How does a binder grip a helix whose exposed face is mostly small, nonpolar side chains, with long positive charges at either end? Alanines offer little to hold on to, while arginines and lysine are flexible and well solvated. The target here, a winged helix-turn-helix domain-containing protein from Hyphomicrobiales, poses this problem to a 94-residue minibinder. The structures and binding outcomes that follow are all computed, with no affinity measurement to support them.

Target sequence: MKADNDNSPLYLSEEAIAQRVLGTRAKARWTAIAAVWEREGLPRIDPVIGYRYWPAVRSFLDRRHGLHQTHLPSAADGLENWN

Starting binder: NPANNFLFLVEAGNTTYAISVDIDEEELVLASRDGAEELNLRDLEDQSPSDASTIEMPAPNAPDRILGGHRVGDYLVDIAIVGGKLRVKIRRRQ

Here is the predicted structure of the unmutated complex.
Amino acid sequence: MKADNDNSPLYLSEEAIAQRVLGTRAKARWTAIAAVWEREGLPRIDPVIGYRYWPAVRSFLDRRHGLHQTHLPSAADGLENWN
Amino acid sequence: NPANNFLFLVEAGNTTYAISVDIDEEELVLASRDGAEELNLRDLEDQSPSDASTIEMPAPNAPDRILGGHRVGDYLVDIAIVGGKLRVKIRRRQ
């Protein structure tokens, strides 16, 4: 695994993402879920590279679980707009 | 391999659904933002052509709509919205 750590690609195949996200080779399941999540902002497959940019996918997943915006209130509930 | 994969998106009400079939994995998946359900295609082997397997998800406030039949390998997949449910039927082609 040493080469994977040193040369880990920033763009991952759907199978690699499915393994990381779902813990399984369930390509049909990831394919369905990813298609739905693209409507909610999951980064799409890059049309040139043919894979998804994993850091952006990771950021989407973190945001979905509330990891990125815990200290910055949204404009809708912040003091700047009306609270 | 594109011949062994099927993906179909449905927008119904304010919800997006995806139906994915992978022949090599022998699975049909119906997913929404809140979850997914699966059928194993091996359960359809040697069944009568009239014995389709069905999975459904709620599609509230969605009008009835026939989304047609789709051929995936040796299977036929029929997709419809009926009575506030997105219904997916799959059967072996004869």

The binder begins with a sheet laid across the helix. Its Leu7, Ala18, Ser20, Val29 and Ala31 cover the target's Ala28, Thr31, Ala32, Ile33 and Ala35. Around them, binder Glu11, Arg33 and Glu38 form salt bridges with target Arg39, Glu40 and Arg29, respectively. Each round modifies the current lead, the best design so far, and is compared with it.

Round 1 makes E11D, Y17F and E27L, and predicted affinity rises. The shorter Asp11 keeps the salt bridge to target Arg39, and Phe17 only grazes target Val36, as the tyrosine did. On the third strand, Leu27 rests against target Ala28, which the glutamate hardly reached. A nonpolar neighbor for that methyl group is a plausible source of the gain, though the changes are not tested separately. All three carry forward.

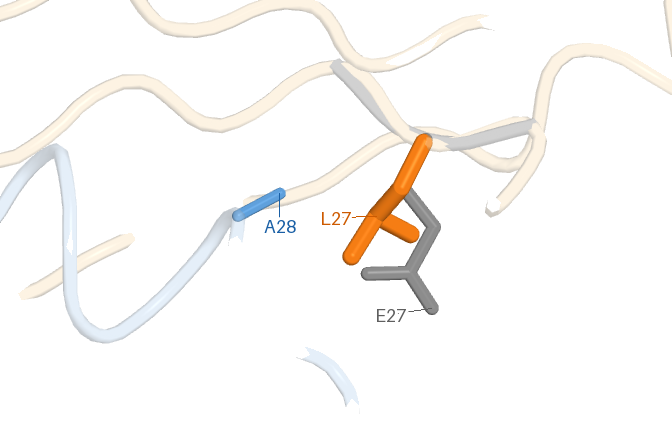
E27L beside target Ala28, with the old binder laid onto the new pose; in close-ups, old side chains are gray, new ones orange and target residues blue. Each close-up shows one of several predicted models, with close polar atoms joined by dashes; the text follows the consensus of the predictions, so the two can differ.

With R33S and D78L in round 2, the modelled interface deteriorates. The binder's loop residue Arg33 pairs with target Glu40 and makes a backbone hydrogen bond to Trp37, although it also lies near the like-charged Arg64. Serine only brushes this region. Position 78 has no steady target contact in either form, so the lost salt bridge is the likelier cause.

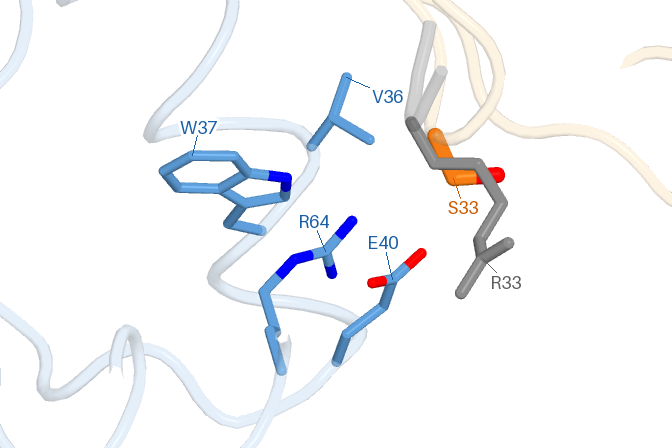
R33S with target Val36, Trp37, Glu40 and Arg64.

Round 3 combines A18Y, R33F and A52V, and is predicted to bind far worse. No reliable pose emerges, so only the old contacts can guide us. Binder Ala18, on the second strand, sits against target Ala32, where a tyrosine ring may not fit. Phenylalanine at 33 cannot pair with target Glu40, while position 52 had no steady contact to lose.

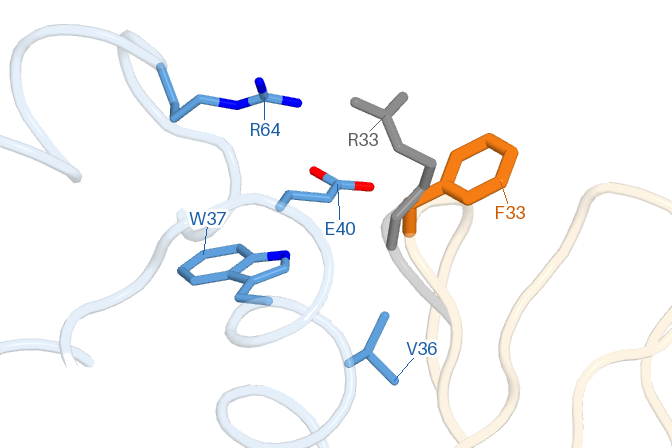
R33F, overlaid on the lead's pose, with target Val36, Trp37, Glu40 and Arg64.

In round 4, R33K and A52F lower predicted affinity. Lys33 still lies against target Glu40 and makes a backbone hydrogen bond to Arg64, but the salt bridge and the bond to Trp37 are gone. Positive charge alone may not replace arginine's reach and geometry, although an indirect effect of Phe52 cannot be excluded.

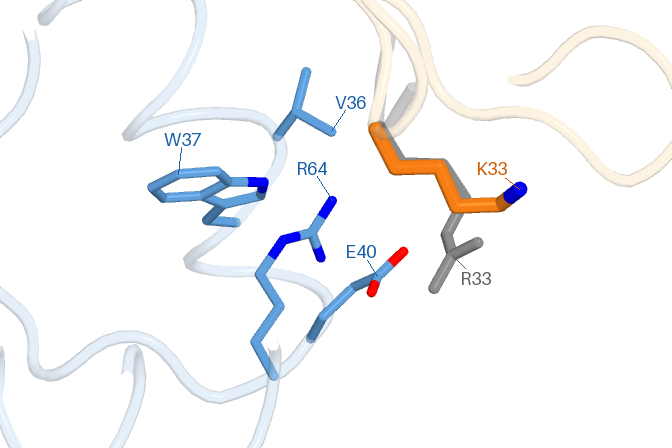
R33K with target Val36, Trp37, Glu40 and Arg64.

Round 5 brings L7Q, E38L and I55E, and the modelled interface deteriorates sharply, leaving no dependable pose. Binder Leu7 had covered target Thr31 and Ala35, and Glu38 had paired with target Arg29. Putting a polar group on the nonpolar patch and removing the arginine's partner could both hurt. Ile55 had no steady target contact.

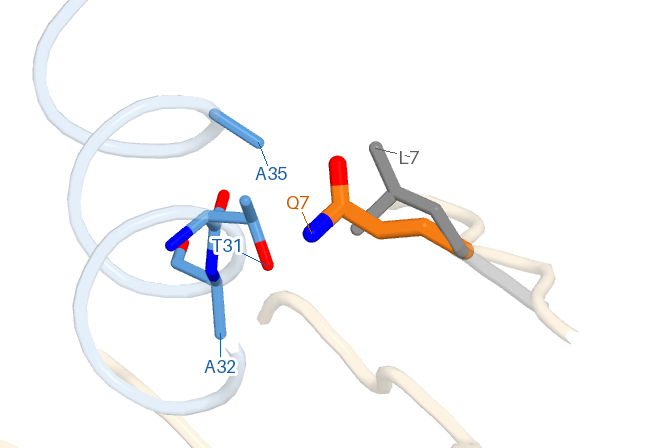
L7Q with target Thr31, Ala32 and Ala35.

A18F and L27Y, in round 6, are predicted to bind much worse. Again the binder cannot be placed with confidence. Both changes put rings where smaller side chains met target alanines, Ala32 and Ala28, which may hold the sheet away from the helix.

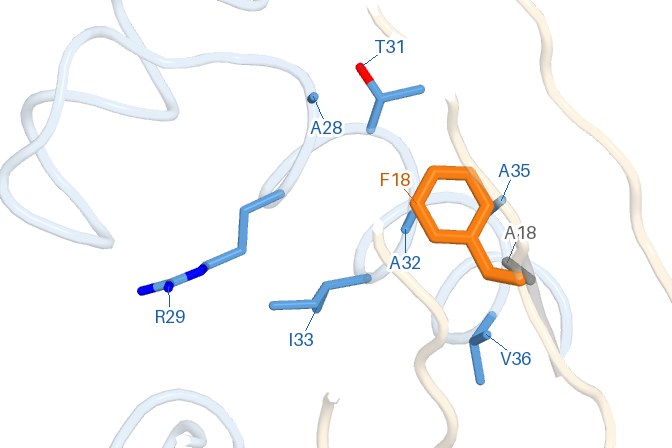
A18F, overlaid on the lead's pose, with target Ala32 and neighbors including Thr31, Ala35 and Val36.

Round 7 introduces A36L and N40D, and predicted affinity rises markedly. Neither of these fourth-strand positions had a steady target contact. Now Leu36 lies against target Ile33, and Asp40 forms a salt bridge with target Arg25. The pose shifts: binder Ser20 gains packing on Ala28 and Thr31, and Asp22 on Ala28, while Ala31 loses Ile33. Both new side chains suit their partners and appear to widen the interface, but their shares of the gain cannot be separated. This design becomes the current lead.

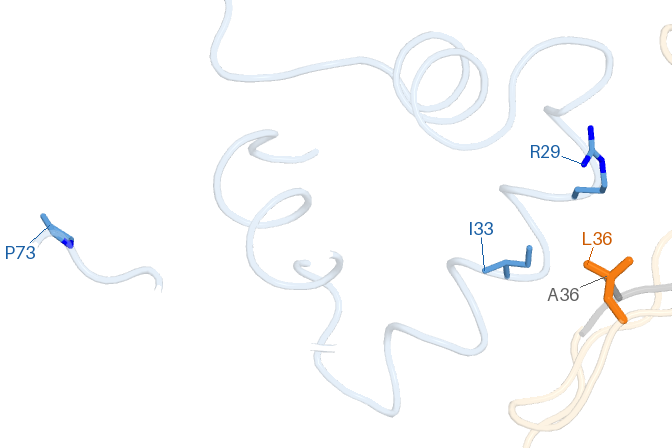
A36L with target Arg29, Ile33 and Pro73.

Round 8 tries T16E, D22V and E26D, and predicted affinity falls steeply. Glu16 replaces threonine's hydrogen bond to target Arg39 with a salt bridge, but binder Asp11 loses its own bridge to that arginine. Val22 gives up the pairing with target Lys27 and touches Ala28, Thr31 and Ala32, while Asp26 lacks the former backbone bond to target Arg25. The pose moves, adding some contacts but parting binder Leu7 from Thr31 and Ala18 from Ala32. The new contacts apparently do not repay those displaced.

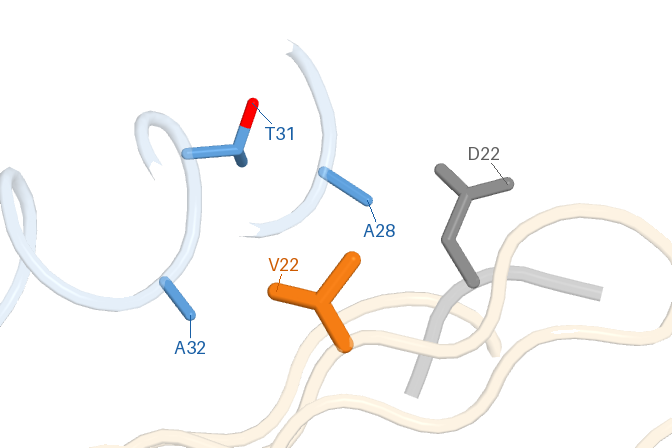
D22V with target Ala28, Thr31 and Ala32, the old binder laid onto the new pose.

After I23L, L67V and G69L in round 9, predicted affinity is essentially unchanged. None of these binder positions, in a loop and the sixth strand, has a steady target contact before or after. The current lead stays.

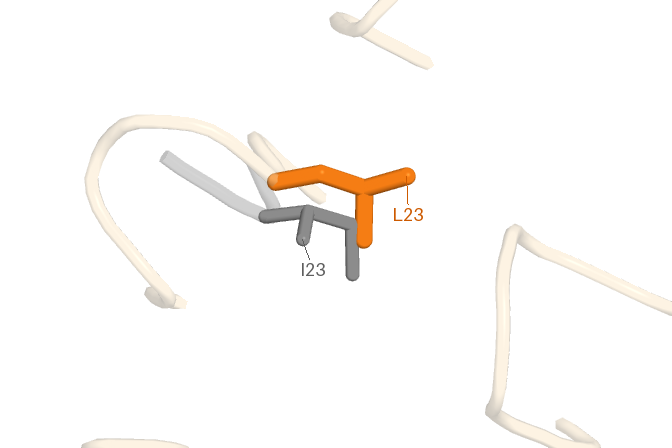
I23L, with no target residue close enough to draw.

Round 10 makes D11E, V29T and A31D, and the binder is predicted to bind far worse, with no convincing pose. Glutamate at 11 already paired with target Arg39 in the starting design, so suspicion falls on the third strand. There Val29 covers target Ala28, Arg29 and Ala32, and Ala31 also meets Ala32. A hydroxyl and a carboxylate would probably shed water here without finding good partners.

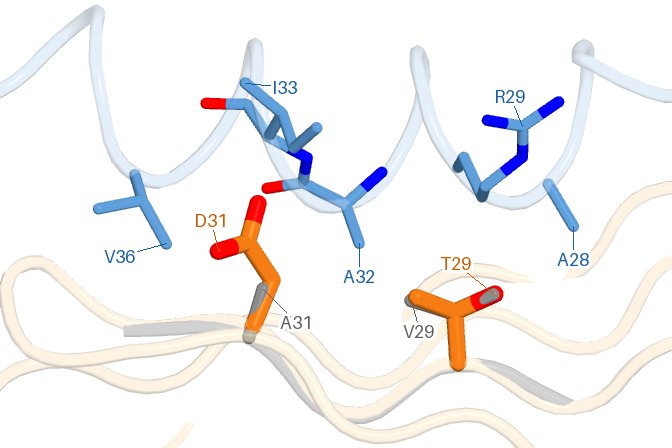
V29T and A31D, overlaid on the lead's pose, with target Ala28, Arg29, Ala32, Ile33 and Val36.

With A18I and E38A in round 11, the modelled interface deteriorates badly and no trustworthy pose remains. Branched isoleucine may crowd target Ala32, and alanine cannot supply Glu38's salt bridge to target Arg29. Either could account for the result.

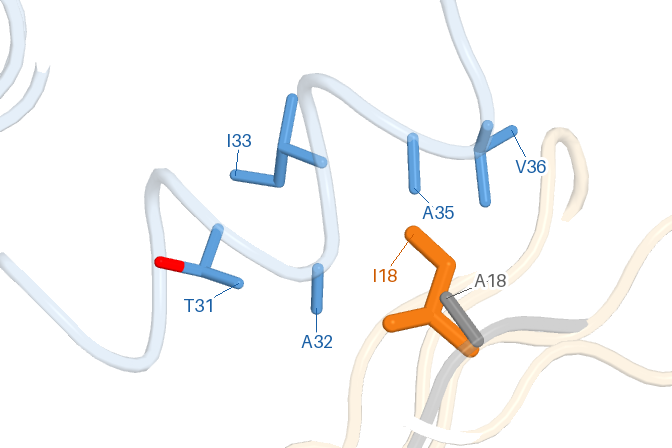
A18I, overlaid on the lead's pose, with target Thr31, Ala32, Ile33, Ala35 and Val36.

Round 12 pairs E25D with V29F, and predicted affinity drops a long way. The binder's loop residue Glu25 hydrogen-bonds to the backbone of target Ala26, Lys27 and Ala28, at the start of the helix, where exposed amide groups welcome a carboxylate. Aspartate, one carbon shorter, merely grazes target Arg25. Phe29 loses valine's contact with Ala32, and binder Ser20, Glu26 and Leu27 each lose a contact too. Both shorter reach and added bulk may contribute.

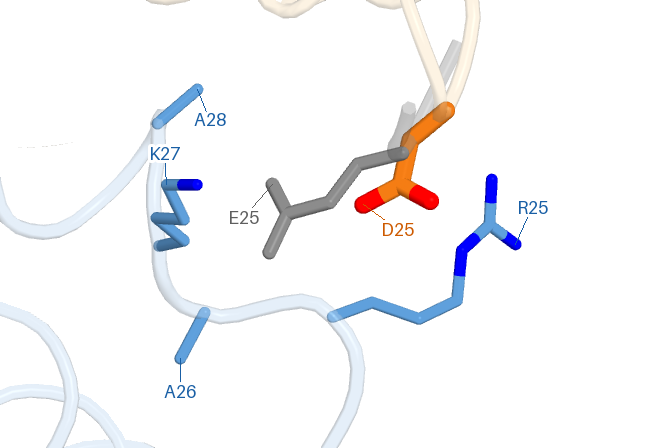
E25D with target Arg25, Ala26, Lys27 and Ala28.

A18L, D24N and E25W make up round 13, which is predicted to bind far worse. The pose is too uncertain to read. Binder Asp24 had no steady contact, but tryptophan cannot reproduce Glu25's hydrogen bonds, and leucine again adds bulk opposite target Ala32.

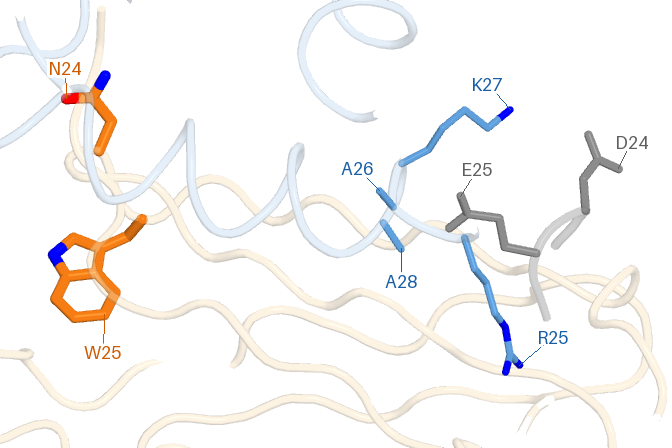
E25W and D24N, overlaid on the lead's pose, with target Arg25, Ala26, Lys27 and Ala28.

In round 14, L27F and R42H cause predicted affinity to fall. Histidine removes the close approach of binder Arg42 to the like-charged target Arg25, which ought to help. However, Phe27 lies against Arg25 instead of Ala28, and binder Glu26 loses its backbone bond to that arginine. These losses seem to outweigh the relief and a new contact between binder Asp22 and target Lys27.

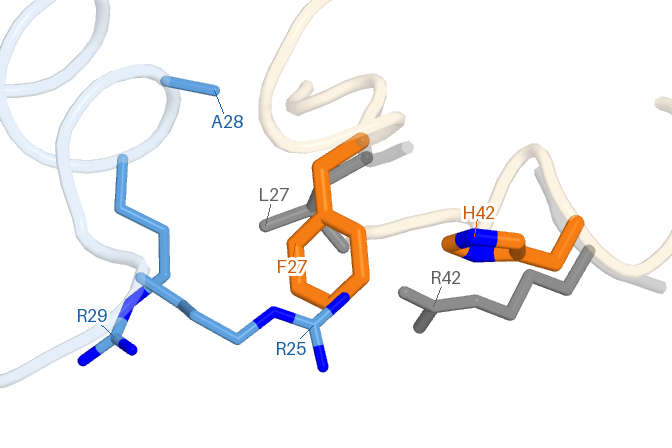
L27F and R42H with target Arg25, Ala28 and Arg29.

Round 15 applies E25Y and V29I, and the modelled interface deteriorates greatly. Ile29 keeps valine's partners. Tyr25 still lies along target Arg25 and Lys27, but makes none of glutamate's hydrogen bonds, and binder Ser20 loses its hold on Ala28 and Thr31. Packing alone seems a poor substitute for capping the helix.

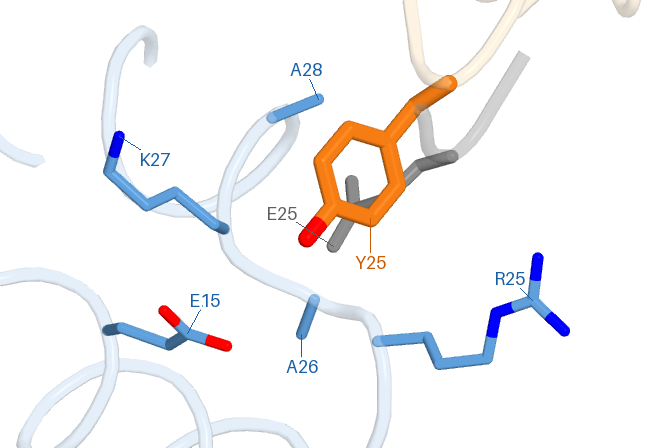
E25Y with target Glu15, Arg25, Ala26, Lys27 and Ala28.

The round 16 changes, L9Y, S20I and E25S, are predicted to bind much worse. On the first strand, Tyr9 adds target Arg39 to leucine's contact with Ala35. But Ile20 cannot make serine's hydrogen bond to the backbone of target Ala28, and Ser25 scarcely reaches that residue. Despite some gains by binder Ala31 and Arg33, Leu7 leaves target Thr31 and Leu36 leaves Ile33. Losing the bonds to the target's backbone probably matters most.

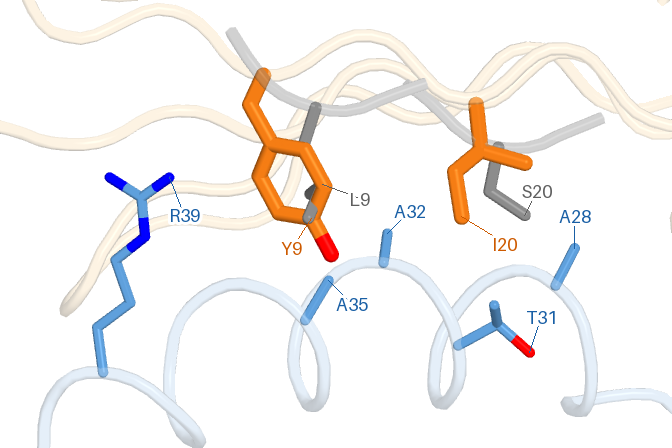
S20I and L9Y with target Ala28, Thr31, Ala32, Ala35 and Arg39.

Round 17 makes L7F, S20T and R42L, and predicted affinity holds about level. Phe7 covers target Thr31 and Ala35 as leucine did, and Thr20 retains both the packing and the hydrogen bond to Ala28. Leu42 removes the like charge near target Arg25, while binder Asp22 loses contact with Ala28. With no net gain, the changes are not kept.

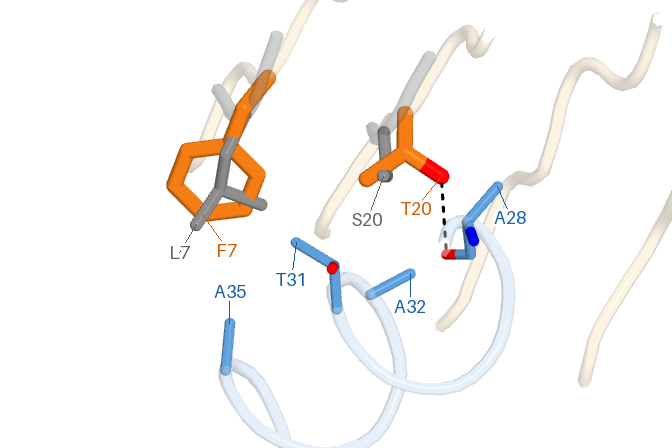
S20T and L7F with target Ala28, Thr31, Ala32 and Ala35.

The best design is therefore the lead from round 7, carrying E11D, Y17F, E27L, A36L and N40D. Its modelled interface is confident, and it is predicted to bind far better than the starting binder.

Final binder: NPANNFLFLVDAGNTTFAISVDIDEELLVLASRDGLEELDLRDLEDQSPSDASTIEMPAPNAPDRILGGHRVGDYLVDIAIVGGKLRVKIRRRQ

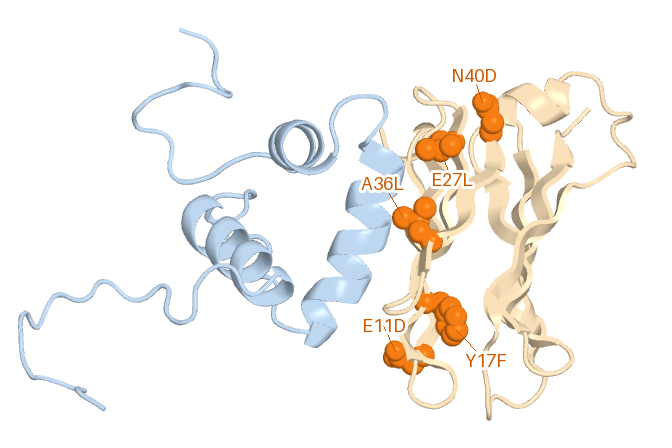
The final complex, with the target pale blue, the binder pale orange and side chains that differ from the start as orange spheres.

For this target, the predictions favor a close-fitting nonpolar center: binder Ala18, Val29 and Ala31 around target Ala32, Leu27 on Ala28, Leu36 on Ile33, and leucine or phenylalanine at 7 over Thr31 and Ala35. They favor hydrogen bonds to the backbone at the start of the helix, from glutamate at 25 and serine or threonine at 20. Around the rim, they favor binder acids at 11, 22, 38 and 40, facing target Arg39, Lys27, Arg29 and Arg25, respectively. Arginine at 33 fares better than its replacements in the earlier rounds, although it has no steady contact in the final model.

The predictions argue against enlarging Ala18, placing rings at 27 or 29, putting polar groups on the nonpolar patch, and replacing Glu25 or Glu38. Because these changes always come with others, the recurring patterns deserve more trust than the blame assigned to any one substitution.